# Side-chain replacements in a nanobody against a prohead serine protease domain

The target was a bacterial prohead serine protease domain-containing protein.

Target sequence: MEVRAGQDGKKSVIIEGYVNVTNRRSRPIPDGKGGYFLEEIQPGVFQRATKKAEEIKLCLDHRREIGGTKSNLSLKEDVIGLKARAEVTDSETVKAAEEKRLRGWSFGFRKPREERAEENGMSIRKISDLELTEVSIIDNKMKPWYNSTTIEARAEGENEIEVRAQEDDLDYISNKKPENDAEKSRAKIKKMIEEAGGNI

Starting nanobody sequence: EVQLVESGGGLVQAGGSLRLSCAASGFIFDKSIMYWYRQAPGKQRVVVASILGKGETYYSNSVKGRFTISRDNAKNTVYLQMNSLKPEDTAVYYCARDEGISPYGPLHWGQGTQVTVSS

The predicted pose of the binder on its target:
Amino acid sequence: MEVRAGQDGKKSVIIEGYVNVTNRRSRPIPDGKGGYFLEEIQPGVFQRATKKAEEIKLCLDHRREIGGTKSNLSLKEDVIGLKARAEVTDSETVKAAEEKRLRGWSFGFRKPREERAEENGMSIRKISDLELTEVSIIDNKMKPWYNSTTIEARAEGENEIEVRAQEDDLDYISNKKPENDAEKSRAKIKKMIEEAGGNI
Amino acid sequence: EVQLVESGGGLVQAGGSLRLSCAASGFIFDKSIMYWYRQAPGKQRVVVASILGKGETYYSNSVKGRFTISRDNAKNTVYLQMNSLKPEDTAVYYCARDEGISPYGPLHWGQGTQVTVSS
């Protein structure tokens, strides 16, 4: 992980990875009725969702807004799934990255268009469309309290927000702001003068 | 380091009962979703039961009414009580841990314990 000095000397971190995969079944998701379903997000869903949204917010732990697609977040679907790249200057997120406490990506969505199938007695939820509400970076200290597969933000029916996260697919790319060559040269010259024992 | 150690497997006659245990360490146990999975010979690993941090339980259709998952947070242990066992229940049983974040990510697995149900 490389740390970069951001605006006004603040550190930044570039965080990237896959928010979620497509064309791949989930692990069993509790259905609220004592059983399970499997979920599969179809190819193209994230591409359409990112094009439809005016902005998709970037959060830390689904609570602290730290950017969005109009500023520091790039989202693109490829053959694997929804890939994210974010340059983050939020001090809490940068510290968590430096301390290796970030654990993955998550996303919230609503209004899924779905089709149900059945295989070996297990319901398969195939999602063909959705509205992305947010993308989030997940800190390991905040995640155990969201141990359900859904975060509901006072929604009913089609406004219900569902949350999914992808663990262990998080790359930390943190770069220092490139040093100003003039500033570096002045510091080097000053140091050489001091070592020579002369005041000029 | 996360560690999950299953025990209690063995050979049992059809119609019998067996109790599996999984001792857990290296994480905040009472906030984690715990799972039992099983893998029959030549087949993929499939879910059997799960228990959320607050105690809500879920079961696959093949074991509902016969198996009971439970947890003891004071002992960092999850259990699987298996009743009315059938030859089809023969498998390696795995304890697994989920931080409750994503159904698309990997689980942390134990080593497994063999259960063999004779007809």

However plausible, all structures and binding effects described here were computed, not measured.

## 1. G53Y and Y58K

In the binder's CDR2, Gly53 grazed target Asn147, while Tyr58 lay against the target loop from Pro30 to Tyr36. Predicted affinity after these replacements was greatly reduced, and the starting sequence remained the working design. No reliable pose emerged. Lysine may have been a poor substitute for the flat ring, or tyrosine too bulky at position 53.

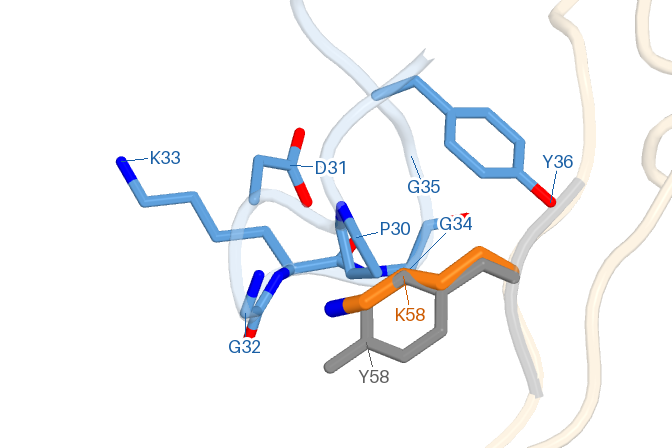
Y58K is laid onto the earlier pose, with the old side chain gray, the new one orange and target residues Pro30 to Tyr36 blue. Only one of the repeated predictions is pictured each time, with dashes for its possible hydrogen bonds; the text goes by what most predictions agree on, which may be fewer bonds.

## 2. I33L and G100S

Binder Ile33, in CDR1, rested on target Asn147, and Gly100, in CDR3, skimmed target Tyr146 and Asn147. On this prediction, the pair made binding stronger, and the mutant became the working design. Leu33 packed against target Tyr146 and hydrogen-bonded to it, while Ser100 bonded to target Glu167 and the Trp145 backbone. These bonds probably anchored both loops, although neither replacement was tested alone.

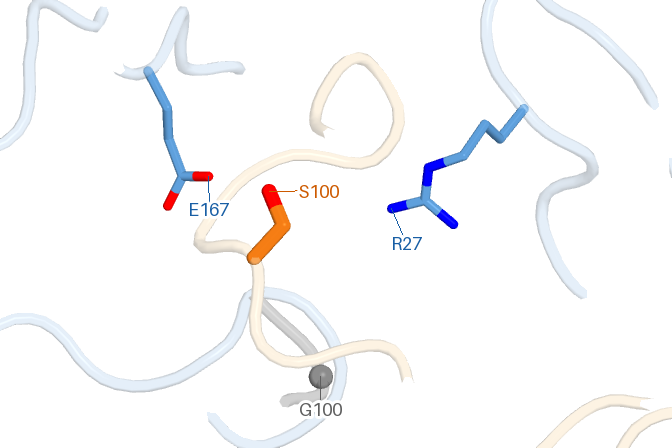
G100S is shown near target Arg27 and Glu167, with the old binder laid onto the new pose.

## 3. K31F and L107D

Binder Lys31 in CDR1 lightly touched target Tyr146, and Leu107 in CDR3 leaned on target Arg27. For this mutant, computed affinity declined sharply, and it was discarded. Aspartate might seem a natural partner for arginine, but leucine's nonpolar contact may have mattered more. Without a dependable pose, the cause stayed uncertain.

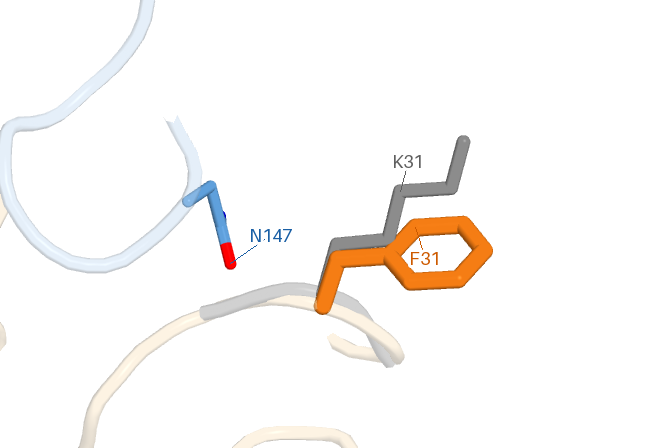
K31F is laid onto the earlier pose beside target Asn147.

## 4. L33T and I101F

Binder Leu33 contacted target Tyr146, while Ile101 in CDR3 sat among target Ile138, Met142, Ala165 and Glu167. The predicted change in binding was a large decrease, so neither replacement was kept. In a shifted pose, Thr33 had no stable contact and Phe101 lay on target Arg103 and Pro144. The ring perhaps did not fit where isoleucine had.

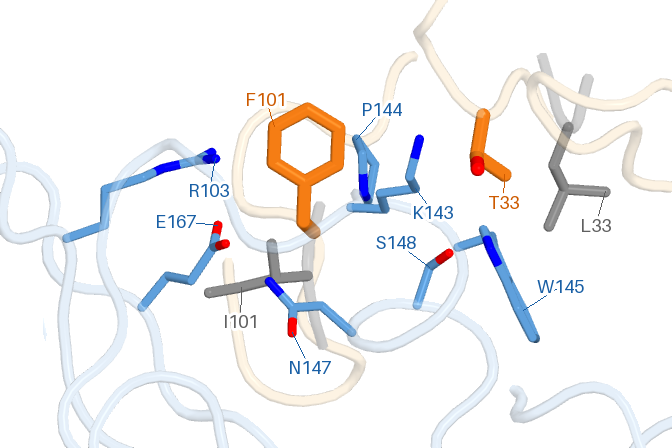
I101F and L33T are shown with target residues including Arg103, Pro144 and Asn147.

## 5. L33M and G105W

Binder Leu33 lay against target Tyr146, and Gly105 in CDR3 offered only a backbone hydrogen bond to target Arg27. Relative to the working design, the pair was predicted to favor complex formation, and both were carried forward.

Met33 retained the packing but not leucine's hydrogen bond. Binder Trp105 kept its backbone bond and spread across target Arg103, Ile138 and Ala165 to Glu167, while binder Glu99 gained a salt bridge to target Arg103. Surface buried by the large indole ring was a likely benefit, though methionine may have contributed.

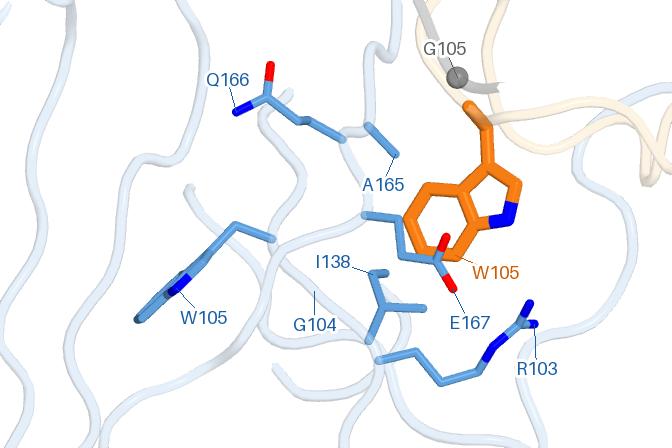
G105W is shown with target residues including Arg103, Ile138 and Ala165 to Glu167.

## 6. K54V and E56Q

In CDR2, binder Lys54 brushed target Asn147 and Ser148, and Glu56 just reached the latter. Modelled affinity stayed about level with the working design, which was retained. Val54 made no lasting contact, Gln56 grazed target Gly32, and binder Met33 left target Tyr146. Both replaced positions appeared peripheral.

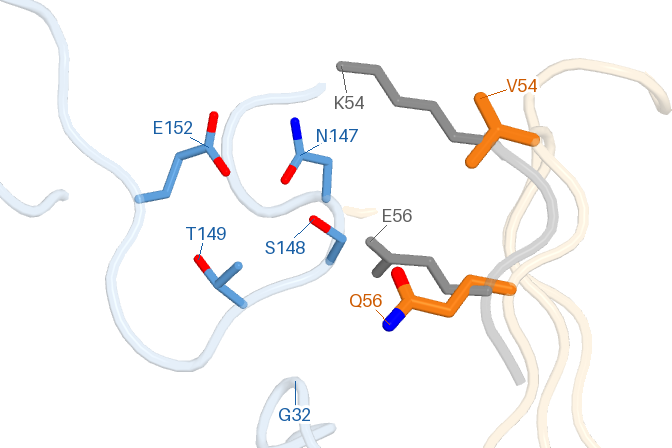
E56Q and K54V are shown with target residues including Gly32, Asn147 and Ser148.

## 7. S100P and W105G

Binder Ser100 hydrogen-bonded to the backbone of target Trp145 and Tyr146, and binder Trp105 covered the patch around target Ile138. Predicted affinity after these replacements fell steeply, and both were dropped. Pro100 only skimmed target Arg103 and Pro144, and Gly105 kept just its bond to target Arg27. Proline lacks both an amide hydrogen and a hydroxyl, so lost bonds probably compounded the lost packing.

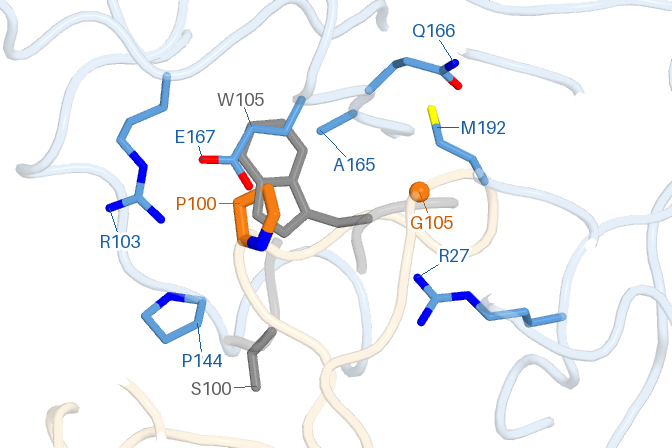
W105G and S100P are shown with target residues including Arg27, Arg103 and Pro144.

## 8. S100M and L107E

Binder Ser100 fitted against target Pro144 to Tyr146, and Leu107 against target Arg27. On this prediction, the pair made binding much weaker, and the working design stood. The nanobody docked differently, with Met100 on target Glu167 and Glu107 lacking a steady partner. Methionine may have been too long for serine's site, and an acid again seemed a poor substitute for leucine.

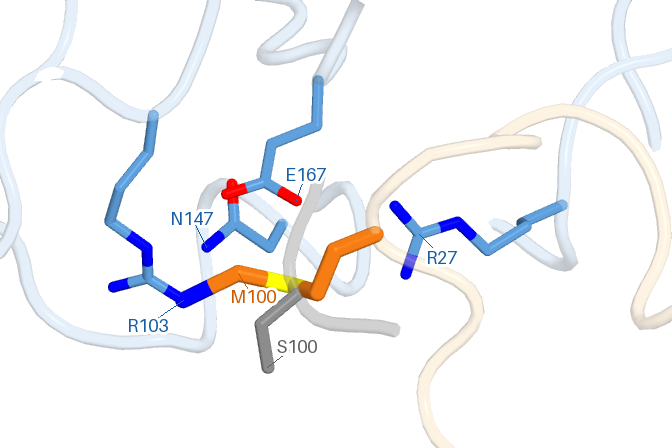
S100M is shown near target Arg27, Arg103, Asn147 and Glu167, with the old binder laid onto the new pose.

## 9. K31T and S50R

Binder Lys31 grazed target Asn147, while Ser50 in CDR2 hydrogen-bonded to target Tyr36 through backbone and side chain. For this mutant, expected affinity declined greatly, and it was set aside. No trustworthy pose was found, but arginine plausibly overfilled a site suited to a small hydroxyl group.

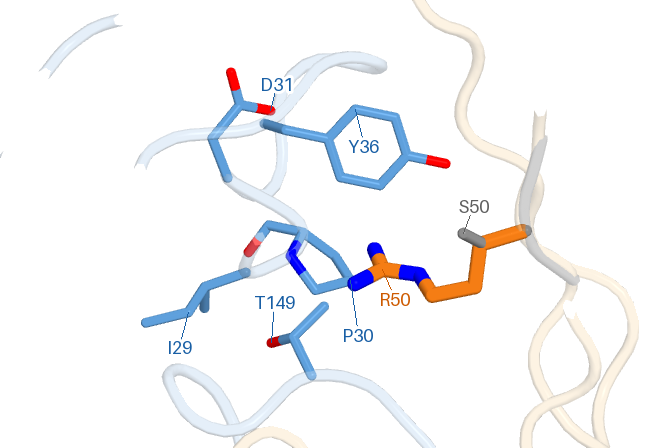
S50R is laid onto the earlier pose near target residues including Pro30 and Tyr36.

## 10. E56T and W105G

Binder Glu56 scarcely reached target Ser148, whereas binder Trp105 packed broadly around target Ile138. The computed change in binding was a decrease, and the mutant was not adopted. The pose shifted, Thr56 had no stable contact, and Gly105 held only target Arg27. Since position 56 had tolerated glutamine, the missing indole was the likelier cause.

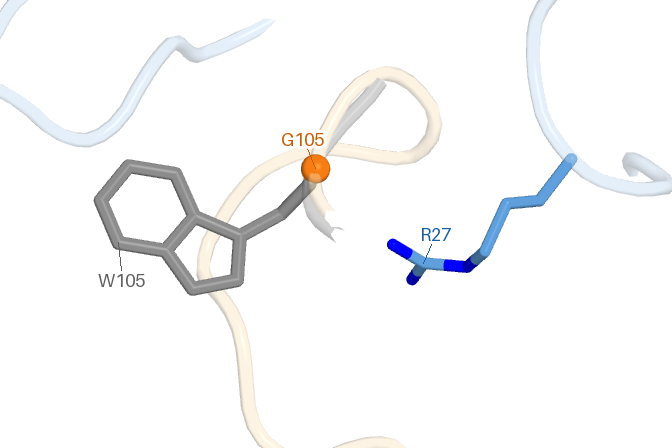
W105G is shown beside target Arg27, with the old binder laid onto the new pose.

## 11. D98H and P106F

In CDR3, binder Asp98 formed a salt bridge with target Arg27, and Pro106 rested on target Glu167. Relative to the working design, the pair was predicted to strongly disfavor complex formation and was rejected. No convincing pose resulted. Losing the negative charge, or proline's restraint on the loop, could have been responsible.

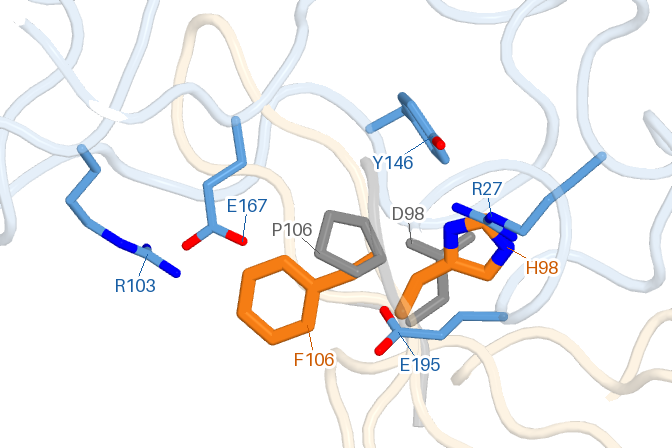
P106F and D98H are laid onto the earlier pose near target residues including Arg27 and Glu167.

## 12. G53L and S102T

Binder Gly53 lay at the edge of target Asn147, and Ser102 in CDR3 linked target Arg27 and Ala165 through hydrogen bonds. Predicted affinity was diminished, so the working design was unchanged. Leu53 found no steady partner, while Thr102 kept serine's contacts and added target Val163. These contacts did not explain the decline.

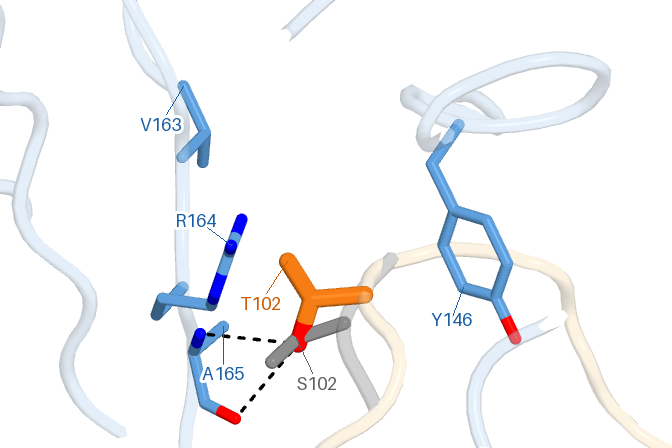
S102T is shown with target Tyr146 and Val163 to Ala165.

## 13. S50R and Y59W

Binder Ser50 bonded to target Tyr36, and Tyr59, also in CDR2, paired backbone to backbone with target Gly34. Computed affinity after these replacements was far lower, and neither was kept. As in mutant 9, the complex could not be modelled confidently, which cast suspicion on the shared arginine.

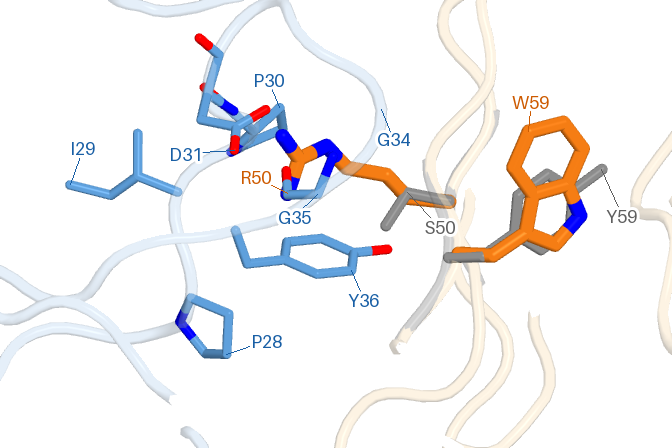
S50R and Y59W are laid onto the earlier pose near target residues including Gly34 and Tyr36.

## 14. M33I and I101P

Binder Met33 touched target Tyr146, and Ile101 touched target Met142. On this prediction, the pair weakened binding greatly, and it was discarded. The pose shifted, Ile33 lost steady contact, Pro101 met target Trp145, and binder Glu99 lost its salt bridge. Proline may have distorted CDR3, and isoleucine, β-branched like threonine, may have suited position 33 poorly.

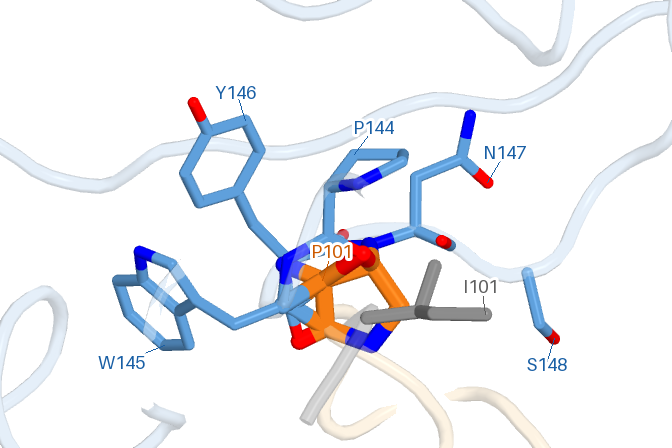
I101P is shown near target Pro144 to Ser148, with the old binder laid onto the new pose.

## 15. Y58L and Y59T

Binder Tyr58 stretched across target Pro30, Gly32, Gly34, Gly35 and Tyr36, while Tyr59 bonded to target Gly34. For this mutant, predicted affinity declined steeply, and the working design was kept. Leu58 reached only target Pro30 and Tyr36, and Thr59 lost the backbone bond. The glycine-rich loop probably suited a flat ring better than a shorter, branched chain.

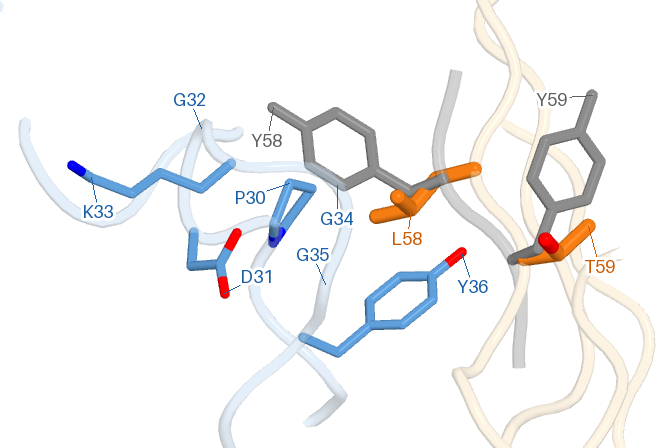
Y58L and Y59T are shown with target Pro30 to Tyr36.

## What the target wants from a binder

The best design was mutant 5, carrying I33M, G100S and G105W relative to the start. It was predicted to bind far better than the starting nanobody, with moderate confidence in its interface.

Final sequence: EVQLVESGGGLVQAGGSLRLSCAASGFIFDKSMMYWYRQAPGKQRVVVASILGKGETYYSNSVKGRFTISRDNAKNTVYLQMNSLKPEDTAVYYCARDESISPYWPLHWGQGTQVTVSS

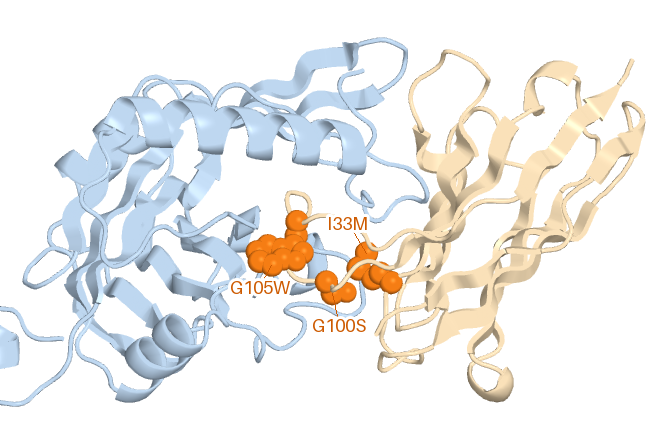
The final complex is shown with the target pale blue, the binder pale orange and the side chains that differ from the start as orange spheres.

The predictions favored an interface carried by CDR3 and CDR2. In CDR3, they favored acidic Asp98 and nonpolar Leu107 at target Arg27, small, polar Ser100 along target Pro144 to Tyr146, aliphatic Ile101 at target Met142, and a large aromatic at position 105 near target Ile138. In CDR2, small Ser50 and aromatic Tyr58 held the target loop ending at Tyr36, supported by the Tyr59 backbone. In CDR1, leucine or methionine at position 33 reached target Tyr146.

The predictions disfavored bulk at binder positions 50, 53 and 100, proline at 100 or 101, acids at 107, and removal of the rings at 58 or 105. Because replacements always came in pairs, each of these preferences remained an inference.